Nanobody design against a Patescibacteria four helix bundle protein

The target is a four helix bundle protein from the Patescibacteria group, possibly a single domain of it.

Target sequence: MIYDVTDPDVYNRAVKALKLVYNLEKQIPNSHFKLRVQLTSAAEGIPAHLAEGFAKRRFVKEWKRFLEIAMGSSDEVITHARVIEILAAHAQYIDKALCQKVIDEYKIISKQINKLRNNWIDYNKK

Starting nanobody, numbered sequentially along the chain: QVQLVESGGGLVQVGGSLRLSCVVSGSVPVLIRMGWYRQAPGKRREMVADIKLLGDTEYAGSVKGRFTISRDNAKKTSYLQMNNVKPEDTGVYYCRLKYLRYYWGQGTQVTVSS

Structure prediction before any mutation:
Amino acid sequence: MIYDVTDPDVYNRAVKALKLVYNLEKQIPNSHFKLRVQLTSAAEGIPAHLAEGFAKRRFVKEWKRFLEIAMGSSDEVITHARVIEILAAHAQYIDKALCQKVIDEYKIISKQINKLRNNWIDYNKK
Amino acid sequence: QVQLVESGGGLVQVGGSLRLSCVVSGSVPVLIRMGWYRQAPGKRREMVADIKLLGDTEYAGSVKGRFTISRDNAKKTSYLQMNNVKPEDTGVYYCRLKYLRYYWGQGTQVTVSS
Repeated sequence: MIYDVTDPDVYNRAVKALKLVYNLEKQIPNSHFKLRVQLTSAAEGIPAHLAEGFAKRRFVKEWKRFLEIAMGSSDEVITHARVIEILAAHAQYIDKALCQKVIDEYKIISKQINKLRNNWIDYNKK
Repeated sequence: QVQLVESGGGLVQVGGSLRLSCVVSGSVPVLIRMGWYRQAPGKRREMVADIKLLGDTEYAGSVKGRFTISRDNAKKTSYLQMNNVKPEDTGVYYCRLKYLRYYWGQGTQVTVSS
């Protein structure tokens, strides 16, 4: 069985990226607590779905389904970070540069998940 | 199937200490968040303590400085160290895990007596 050697890196990247998300979360005031929870829930979903899908990777449909869910969660993080970036114009203690760092990092994560999904080969099946 | 089993509850005197444990069983390769919640008679379930994937912790104001949450990833276990307990700490304590969704234990009773 031959695996594409790129897929472990996206899991580790998603875990490391949580540091950026948690730092941004600390800056979101309680008046926007729903957005704060939506951001962190989306970001935390990425490593969870990647781990579950990888555990089930012998079943290609299951693996790809979890990859699609993880990619959707990554796109949600981007969407939430853009809303928070707009709030930064009205809340001086929200760091706009951190919002952009989150957006940029999750764009990379989304691309890596998509690439992993598209390039996955199951040599055990015909 | 994921299961959470709490232990360590019981009767404790005011000012005393108690340590709760929560063991996660089943196929859970990563503990995204673990937490402890409590429910006193006639009250809503409230957050007591939370520990995030990267180790950051959060506490309810009423327990800060007295309670400590920790996690042993190898044992898939969360701990709640309860020190200097007060009568208002009485209630059923629930372990919560975040993985693909939230999972709850069945709870363990803590009773603080004078």

All structures and binding effects here are model predictions, and experiments could show something different.

Round 1 puts leucine in place of Ile32, in the binder's CDR1, and the swap is predicted to reduce affinity sharply. Ile32 lies against the target's Glu44, Pro47 and Ala48, while leucine keeps only Glu44. The binder's Leu53 and Tyr99 also lose some of their contacts. The two side chains are the same size but branch at different points, so this helical patch seems to select for shape. The starting design remains the baseline.

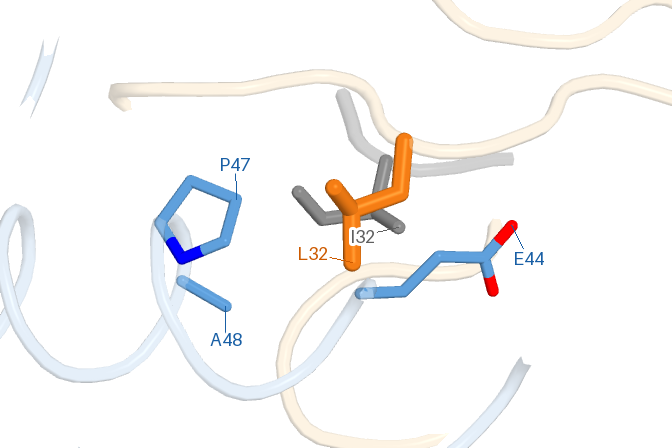
Leucine in place of Ile32 near Glu44, Pro47 and Ala48, with the old side chain gray, the new one orange and target residues blue. Here and below, any dashes link polar atoms that lie close in one sampled model; the text counts only contacts that most of the models share.

Round 2 combines leucine in place of Ile32 with two CDR2 swaps, methionine in place of Lys52 and glutamate in place of Asp56. The modelled hold on the target is far looser. In the baseline, Lys52 rests on the target's Tyr22 and forms a salt bridge with Glu25, which neutral methionine cannot do, and Asp56 only grazes Lys26. The variant has no reliable pose to inspect, and since Leu32 is costly alone, the effect of the other swaps is unknown.

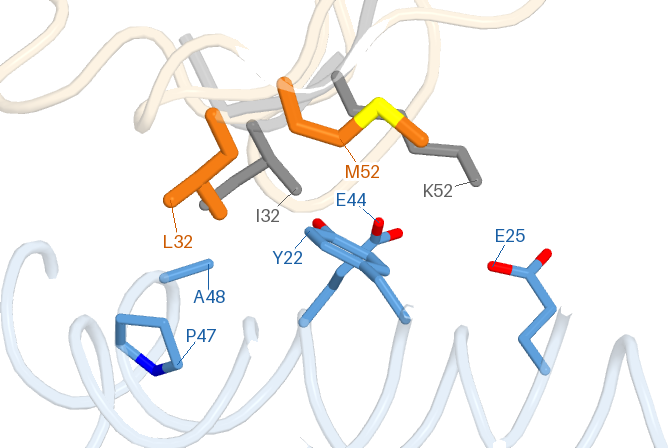
Leucine in place of Ile32 and methionine in place of Lys52, with target Tyr22, Glu25, Glu44, Pro47 and Ala48.

Round 3 tries threonine in place of Leu100, in CDR3. Built into the baseline, it leaves predicted binding about the same. Threonine is smaller and more polar, yet sits against the target's Ala48, His49 and Glu52 as leucine does, so a large hydrophobic group appears unnecessary here. The binder's Arg33 stops packing against Glu44, at no evident cost. The swap is not kept.

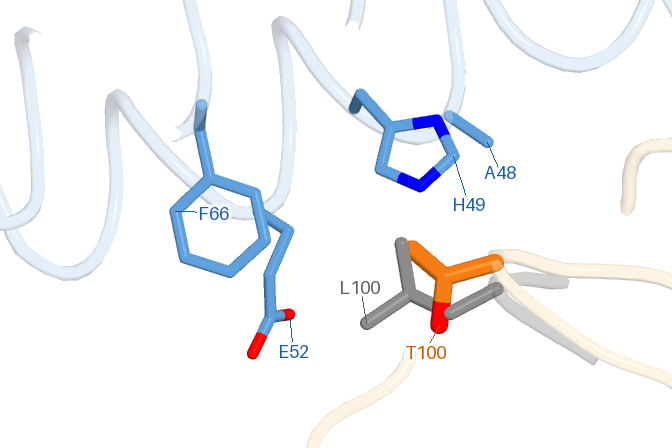
Threonine in place of Leu100, with target Ala48, His49, Glu52 and Phe66.

Round 4 puts phenylalanine in place of Tyr99, in CDR3, and there is reason to expect much weaker binding. The ring still lies on the target's Ala48 and Glu52, but the hydrogen bonds to the side chain and backbone of Glu52 are gone. Only a hydroxyl separates these residues, which suggests that its polar anchoring matters a great deal. Tyr99 stays.

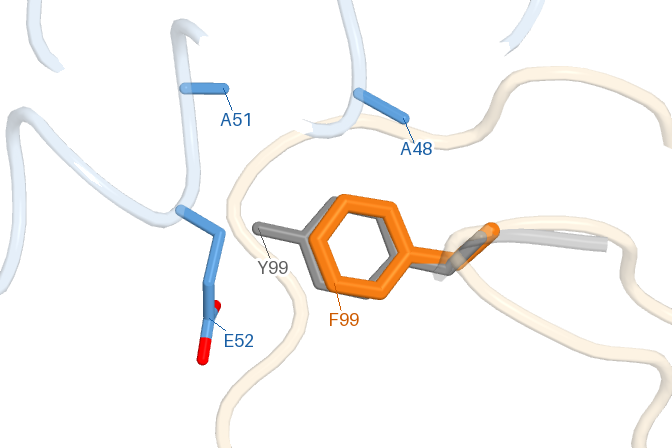
Phenylalanine in place of Tyr99, with target Ala48, Ala51 and Glu52.

Round 5 brings tyrosine in place of Ser27, glycine in place of Lys52 and aspartate in place of Leu54. Computationally, this binder compares very unfavorably with the baseline, and its position on the target is uncertain. Ser27, in CDR1, only brushes the target's Glu52. Glycine removes the side chain that meets Tyr22 and Glu25, and aspartate puts a charge where CDR2's Leu54 packs against Leu18 and Lys19. Either could hurt, but the swaps cannot be judged separately.

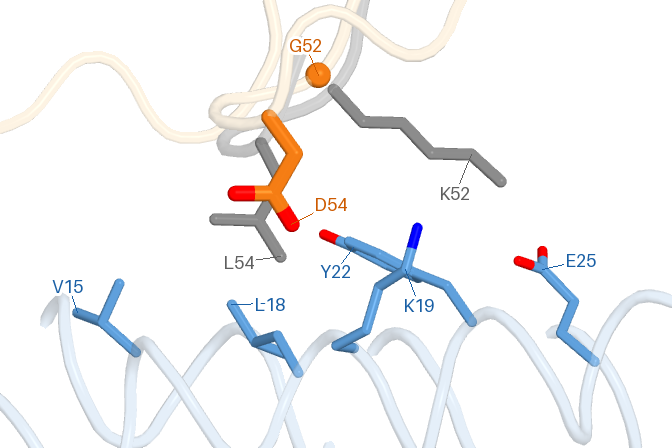
Aspartate in place of Leu54 and glycine in place of Lys52, laid onto the earlier pose beside target Val15, Leu18, Lys19, Tyr22 and Glu25.

Round 6 uses threonine in place of Val30, valine in place of Ile32 and glutamine in place of Tyr99. The predicted consequence for complex formation is a large loss, and no dependable pose emerges. Val30, in CDR1, sits only lightly against the target, whereas Ile32 and Tyr99 both press on Ala48. Shortening the isoleucine and removing the aromatic ring plausibly leave that helix poorly covered, though no single swap can be blamed.

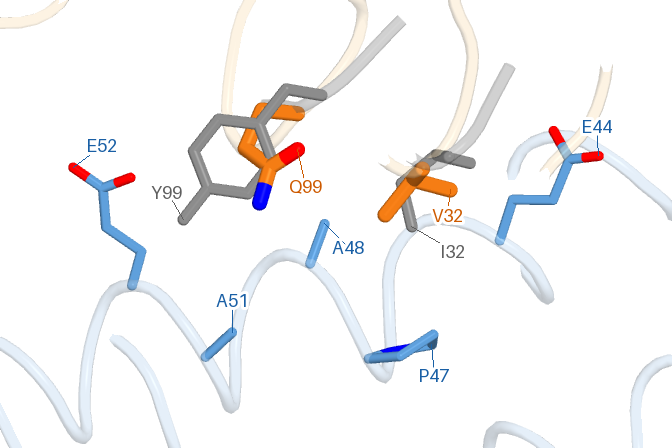
Valine in place of Ile32 and glutamine in place of Tyr99, with target Glu44, Pro47, Ala48, Ala51 and Glu52.

Round 7 puts isoleucine in place of Leu100, a swap predicted to be roughly neutral for affinity. The contacts with the target's Ala48, His49 and Glu52 all remain. Unlike position 32, this site seems indifferent to where the side chain branches. The baseline keeps leucine.

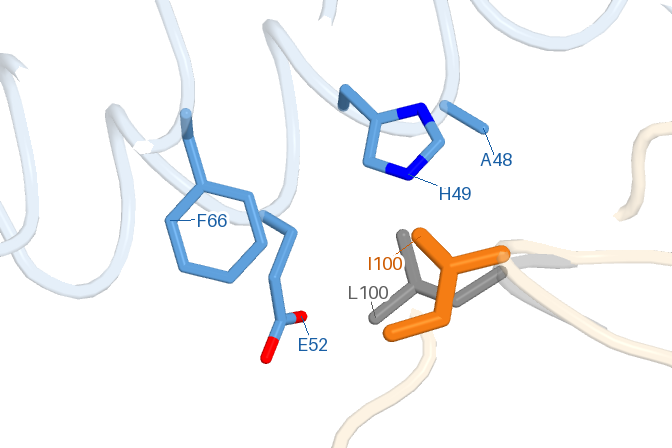
Isoleucine in place of Leu100, with target Ala48, His49, Glu52 and Phe66.

Round 8 tries asparagine in place of Asp56, and the modelled hold is neither clearly tighter nor looser. Aspartate skims the target's Lys26, and asparagine skims Tyr22 instead. Neither is firmly engaged in this pose, which may be why losing the charge matters little. Asp56 stays.

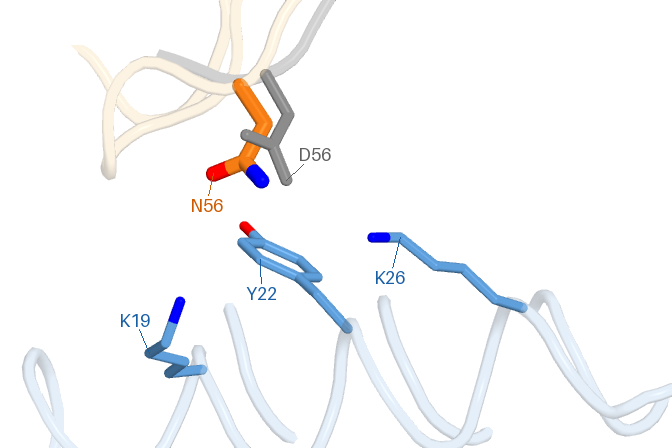
Asparagine in place of Asp56, with target Lys19, Tyr22 and Lys26.

Round 9 puts methionine in place of Leu31, in CDR1. Engineered into the baseline, it tightens predicted binding. Neither residue makes steady contact with the target, and the binder's Leu53 actually loses its packing on Leu18, so the contacts do not explain the gain. An indirect effect on the loop's shape is possible. The Met31 design becomes the baseline.

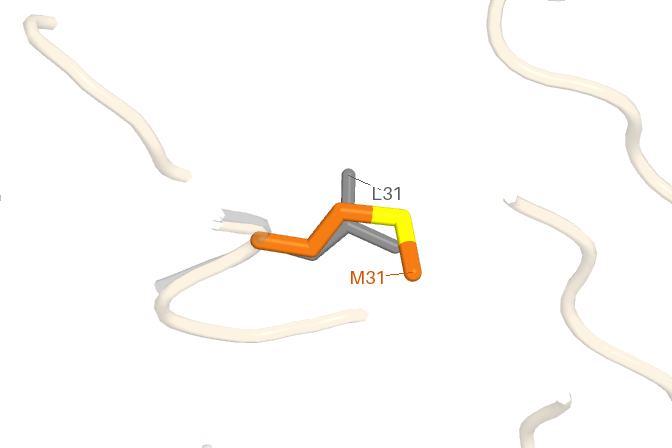
Methionine in place of Leu31, with no target residue close enough to draw.

Round 10 combines leucine in place of Arg33, serine in place of Asp56 and leucine in place of Tyr99. Binding is expected to be far weaker, and the variant cannot be placed with confidence. In the new baseline, Arg33 of CDR1 forms salt bridges with the target's Glu25 and Glu44, Asp56 pairs with Lys19, and Tyr99 hydrogen bonds to Glu52. The replacements cannot form those salt bridges or supply the tyrosine hydroxyl. That likely explains the drop, though each swap's share is unknown.

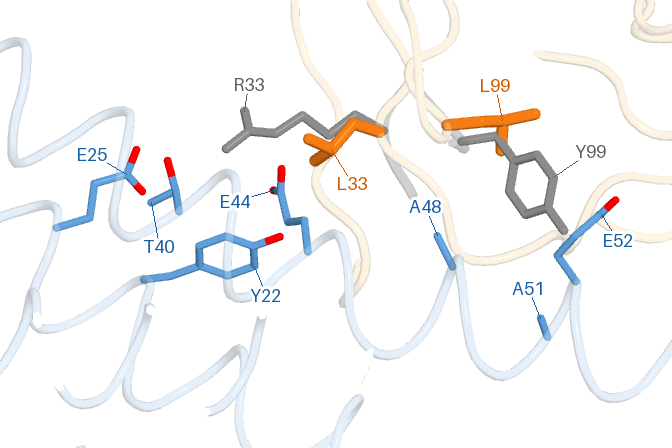
Leucines in place of Tyr99 and Arg33, laid onto the earlier pose beside target Tyr22, Glu25, Thr40, Glu44, Ala48, Ala51 and Glu52.

Round 11 brings glycine in place of Pro29, aspartate in place of Lys52 and valine in place of Lys98. In the computation this binder fares far worse than the baseline and finds no convincing pose. Pro29, in CDR1, had rested on the target's Ala51. Aspartate would face Glu25 with a like charge, and valine cannot keep the salt bridge from CDR3's Lys98 to Glu44. Losing positive charge against an acidic surface is a plausible cause, but it is not isolated here.

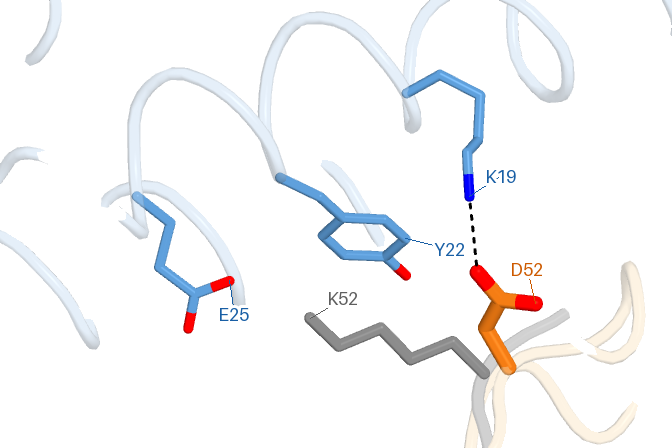
Aspartate in place of Lys52, with target Lys19, Tyr22 and Glu25.

Round 12 uses valine in place of Ile32, methionine in place of Lys52 and phenylalanine in place of Leu100. The result is a large predicted loss in complex formation. Valine, like leucine before it, touches the target's Glu44 but misses Pro47 and Ala48. Methionine stays on Tyr22 without the salt bridge to Glu25, and phenylalanine keeps the contacts of Leu100. Elsewhere, the binder's Val30 gains Ala51, Leu54 shifts from Leu18 to Val15, and Arg33 and Tyr99 lose some contact. Positions 32 and 52 are the likelier sources of the loss.

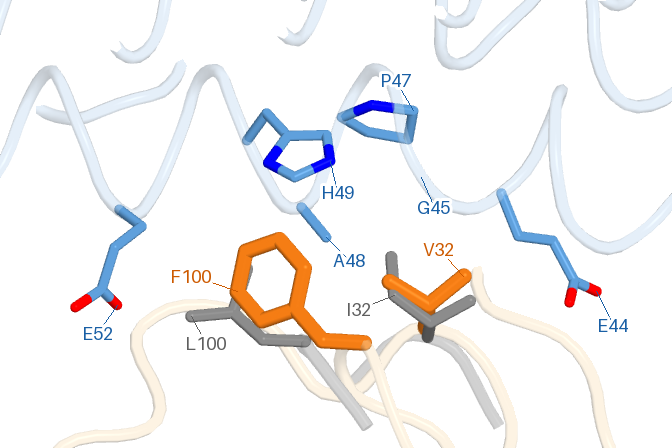
Phenylalanine in place of Leu100 and valine in place of Ile32, with target Glu44, Gly45, Pro47, Ala48, His49 and Glu52.

Round 13 puts methionine in place of Val30, and predicted affinity falls steeply. Valine just reaches the target's Tyr11, Pro47, Ala48 and Ala51. The longer methionine packs on Tyr11 and Pro47, but the binder's Leu53 comes off Val15. The extra bulk may nudge the binder out of its seat, so more contact at one residue need not help the whole interface. Val30 stays.

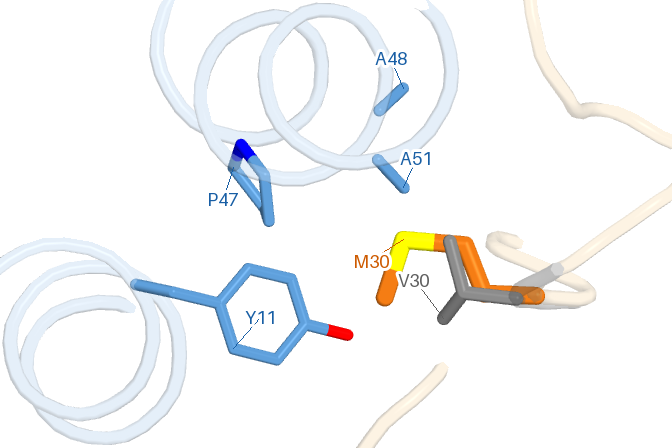
Methionine in place of Val30, with target Tyr11, Pro47, Ala48 and Ala51.

Round 14 returns to leucine in place of Ile32, now alongside Met31. The modelled hold is far looser than the baseline's. Leucine again keeps the target's Glu44 and gives up Pro47 and Ala48, this time without losses elsewhere. That strengthens the inference that isoleucine's own fit is what counts.

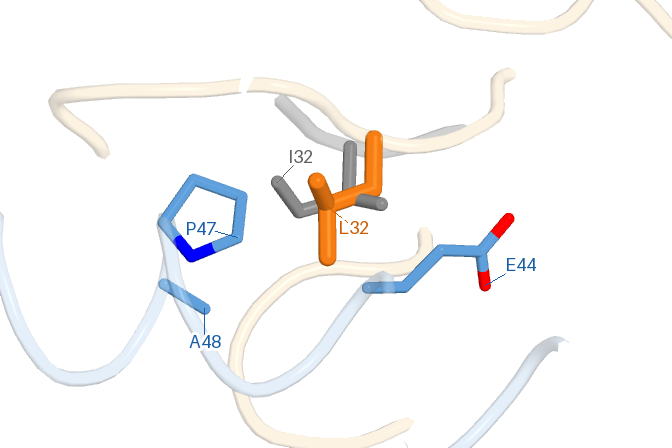
Leucine in place of Ile32 in the Met31 design, with target Glu44, Pro47 and Ala48.

Round 15 tries arginine in place of Lys52. Introduced into the baseline, it tightens predicted binding. Arginine keeps both the packing on the target's Tyr22 and the salt bridge with Glu25, although the binder's Arg33 no longer packs on Glu44. With the partners unchanged, the gain may come from geometry, since a flat guanidinium group can lie against an aromatic ring and offer several hydrogen bond donors to a carboxylate. Arg52 joins Met31 in the baseline.

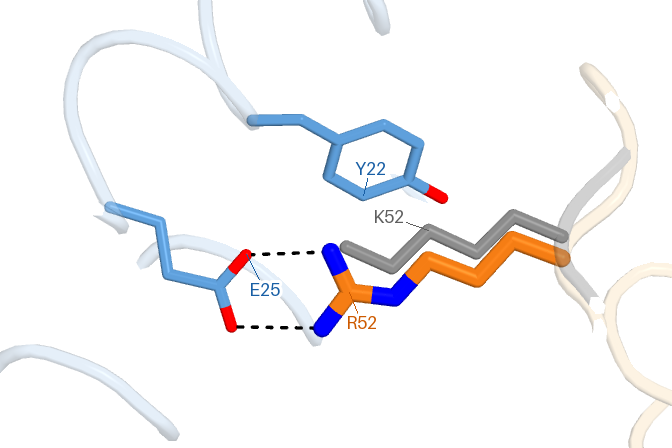
Arginine in place of Lys52, with target Tyr22 and Glu25.

Round 16 puts glutamate in place of Lys98, and there is reason to expect weaker binding. The salt bridge with the target's Glu44 gives way to negative charges lying close together. The binder's Arg33 regains its packing on Glu44, but that apparently does not offset the repulsion. Lys98 stays.

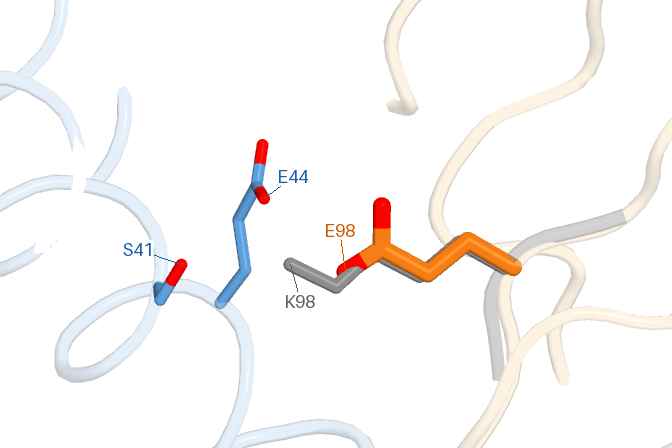
Glutamate in place of Lys98, with target Ser41 and Glu44.

Round 17 combines leucine in place of Pro29, aspartate in place of Glu58 and phenylalanine in place of Tyr102. Computationally, this binder compares favorably with the baseline. Leu29 trades proline's packing on the target's Ala51 for light contact with Ala51, Glu52 and Ala55. Position 58, in CDR2, has no steady contact either way. Phe102, in CDR3, settles against Ser41, whereas tyrosine had no steady partner.

Around these swaps, the binder's Arg33 picks up a salt bridge with Glu25 and packing on Glu44. Lys98 exchanges its salt bridge with Glu44 for packing, and Tyr99 loses its bond to the Glu52 backbone. The gain may reflect this resettling or the new Ser41 contact, and it cannot be credited to one swap. All three are carried forward.

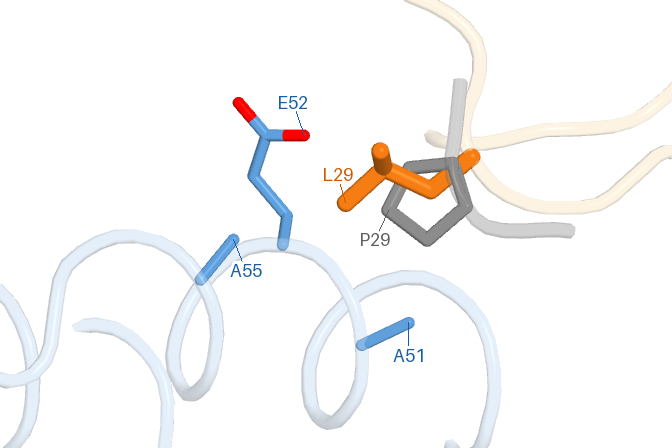
Leucine in place of Pro29, with target Ala51, Glu52 and Ala55.

The best design overall carries Leu29, Met31, Arg52, Asp58 and Phe102. It is predicted to bind far better than the start, and its interface is modelled with confidence.

Final sequence: QVQLVESGGGLVQVGGSLRLSCVVSGSVLVMIRMGWYRQAPGKRREMVADIRLLGDTDYAGSVKGRFTISRDNAKKTSYLQMNNVKPEDTGVYYCRLKYLRFYWGQGTQVTVSS

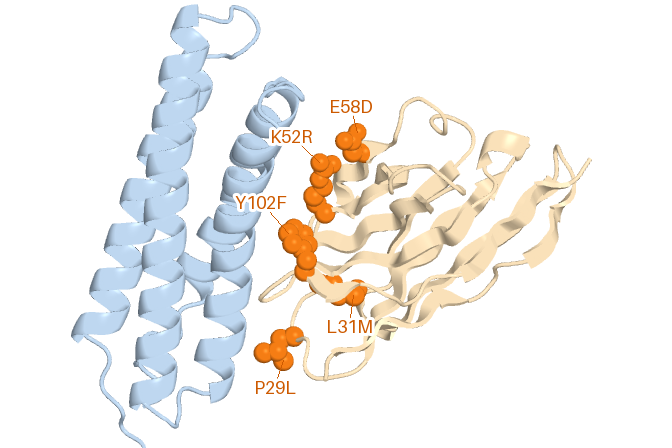
The whole final complex, with the target pale blue, the binder pale orange and the side chains that differ from the start as orange spheres.

The predictions favor a binder that meets this target's glutamates with positive charges and hydrogen bond donors. Arg33 spans the target's Glu25 and Glu44, arginine is preferred to lysine at position 52 against Tyr22 and Glu25, and Lys98 lies against Glu44 while hydrogen bonding to Ser41. Position 99 calls for tyrosine, with its ring on Ala48 and its hydrogen bond to Glu52.

The predictions also favor a close nonpolar fit, above all isoleucine at position 32 over the target's Glu44, Pro47 and Ala48. In the final model, the binder's Leu53 and Leu54 cover Val15 and Phe102 rests on Ser41, though none is tested alone, and Met31 helps for reasons the contacts do not show. There is more freedom at position 100, which accepts leucine, isoleucine or threonine, and perhaps at 56, where asparagine is tolerated in the starting design although Asp56 ends up paired with Lys19. The changes to avoid are leucine and probably valine at 32, the bulk of methionine at 30, loss of the hydroxyl at 99 and a negative charge at 98. Giving up the positive charge at 33 or 52 also looks risky, although that evidence comes only from combined swaps.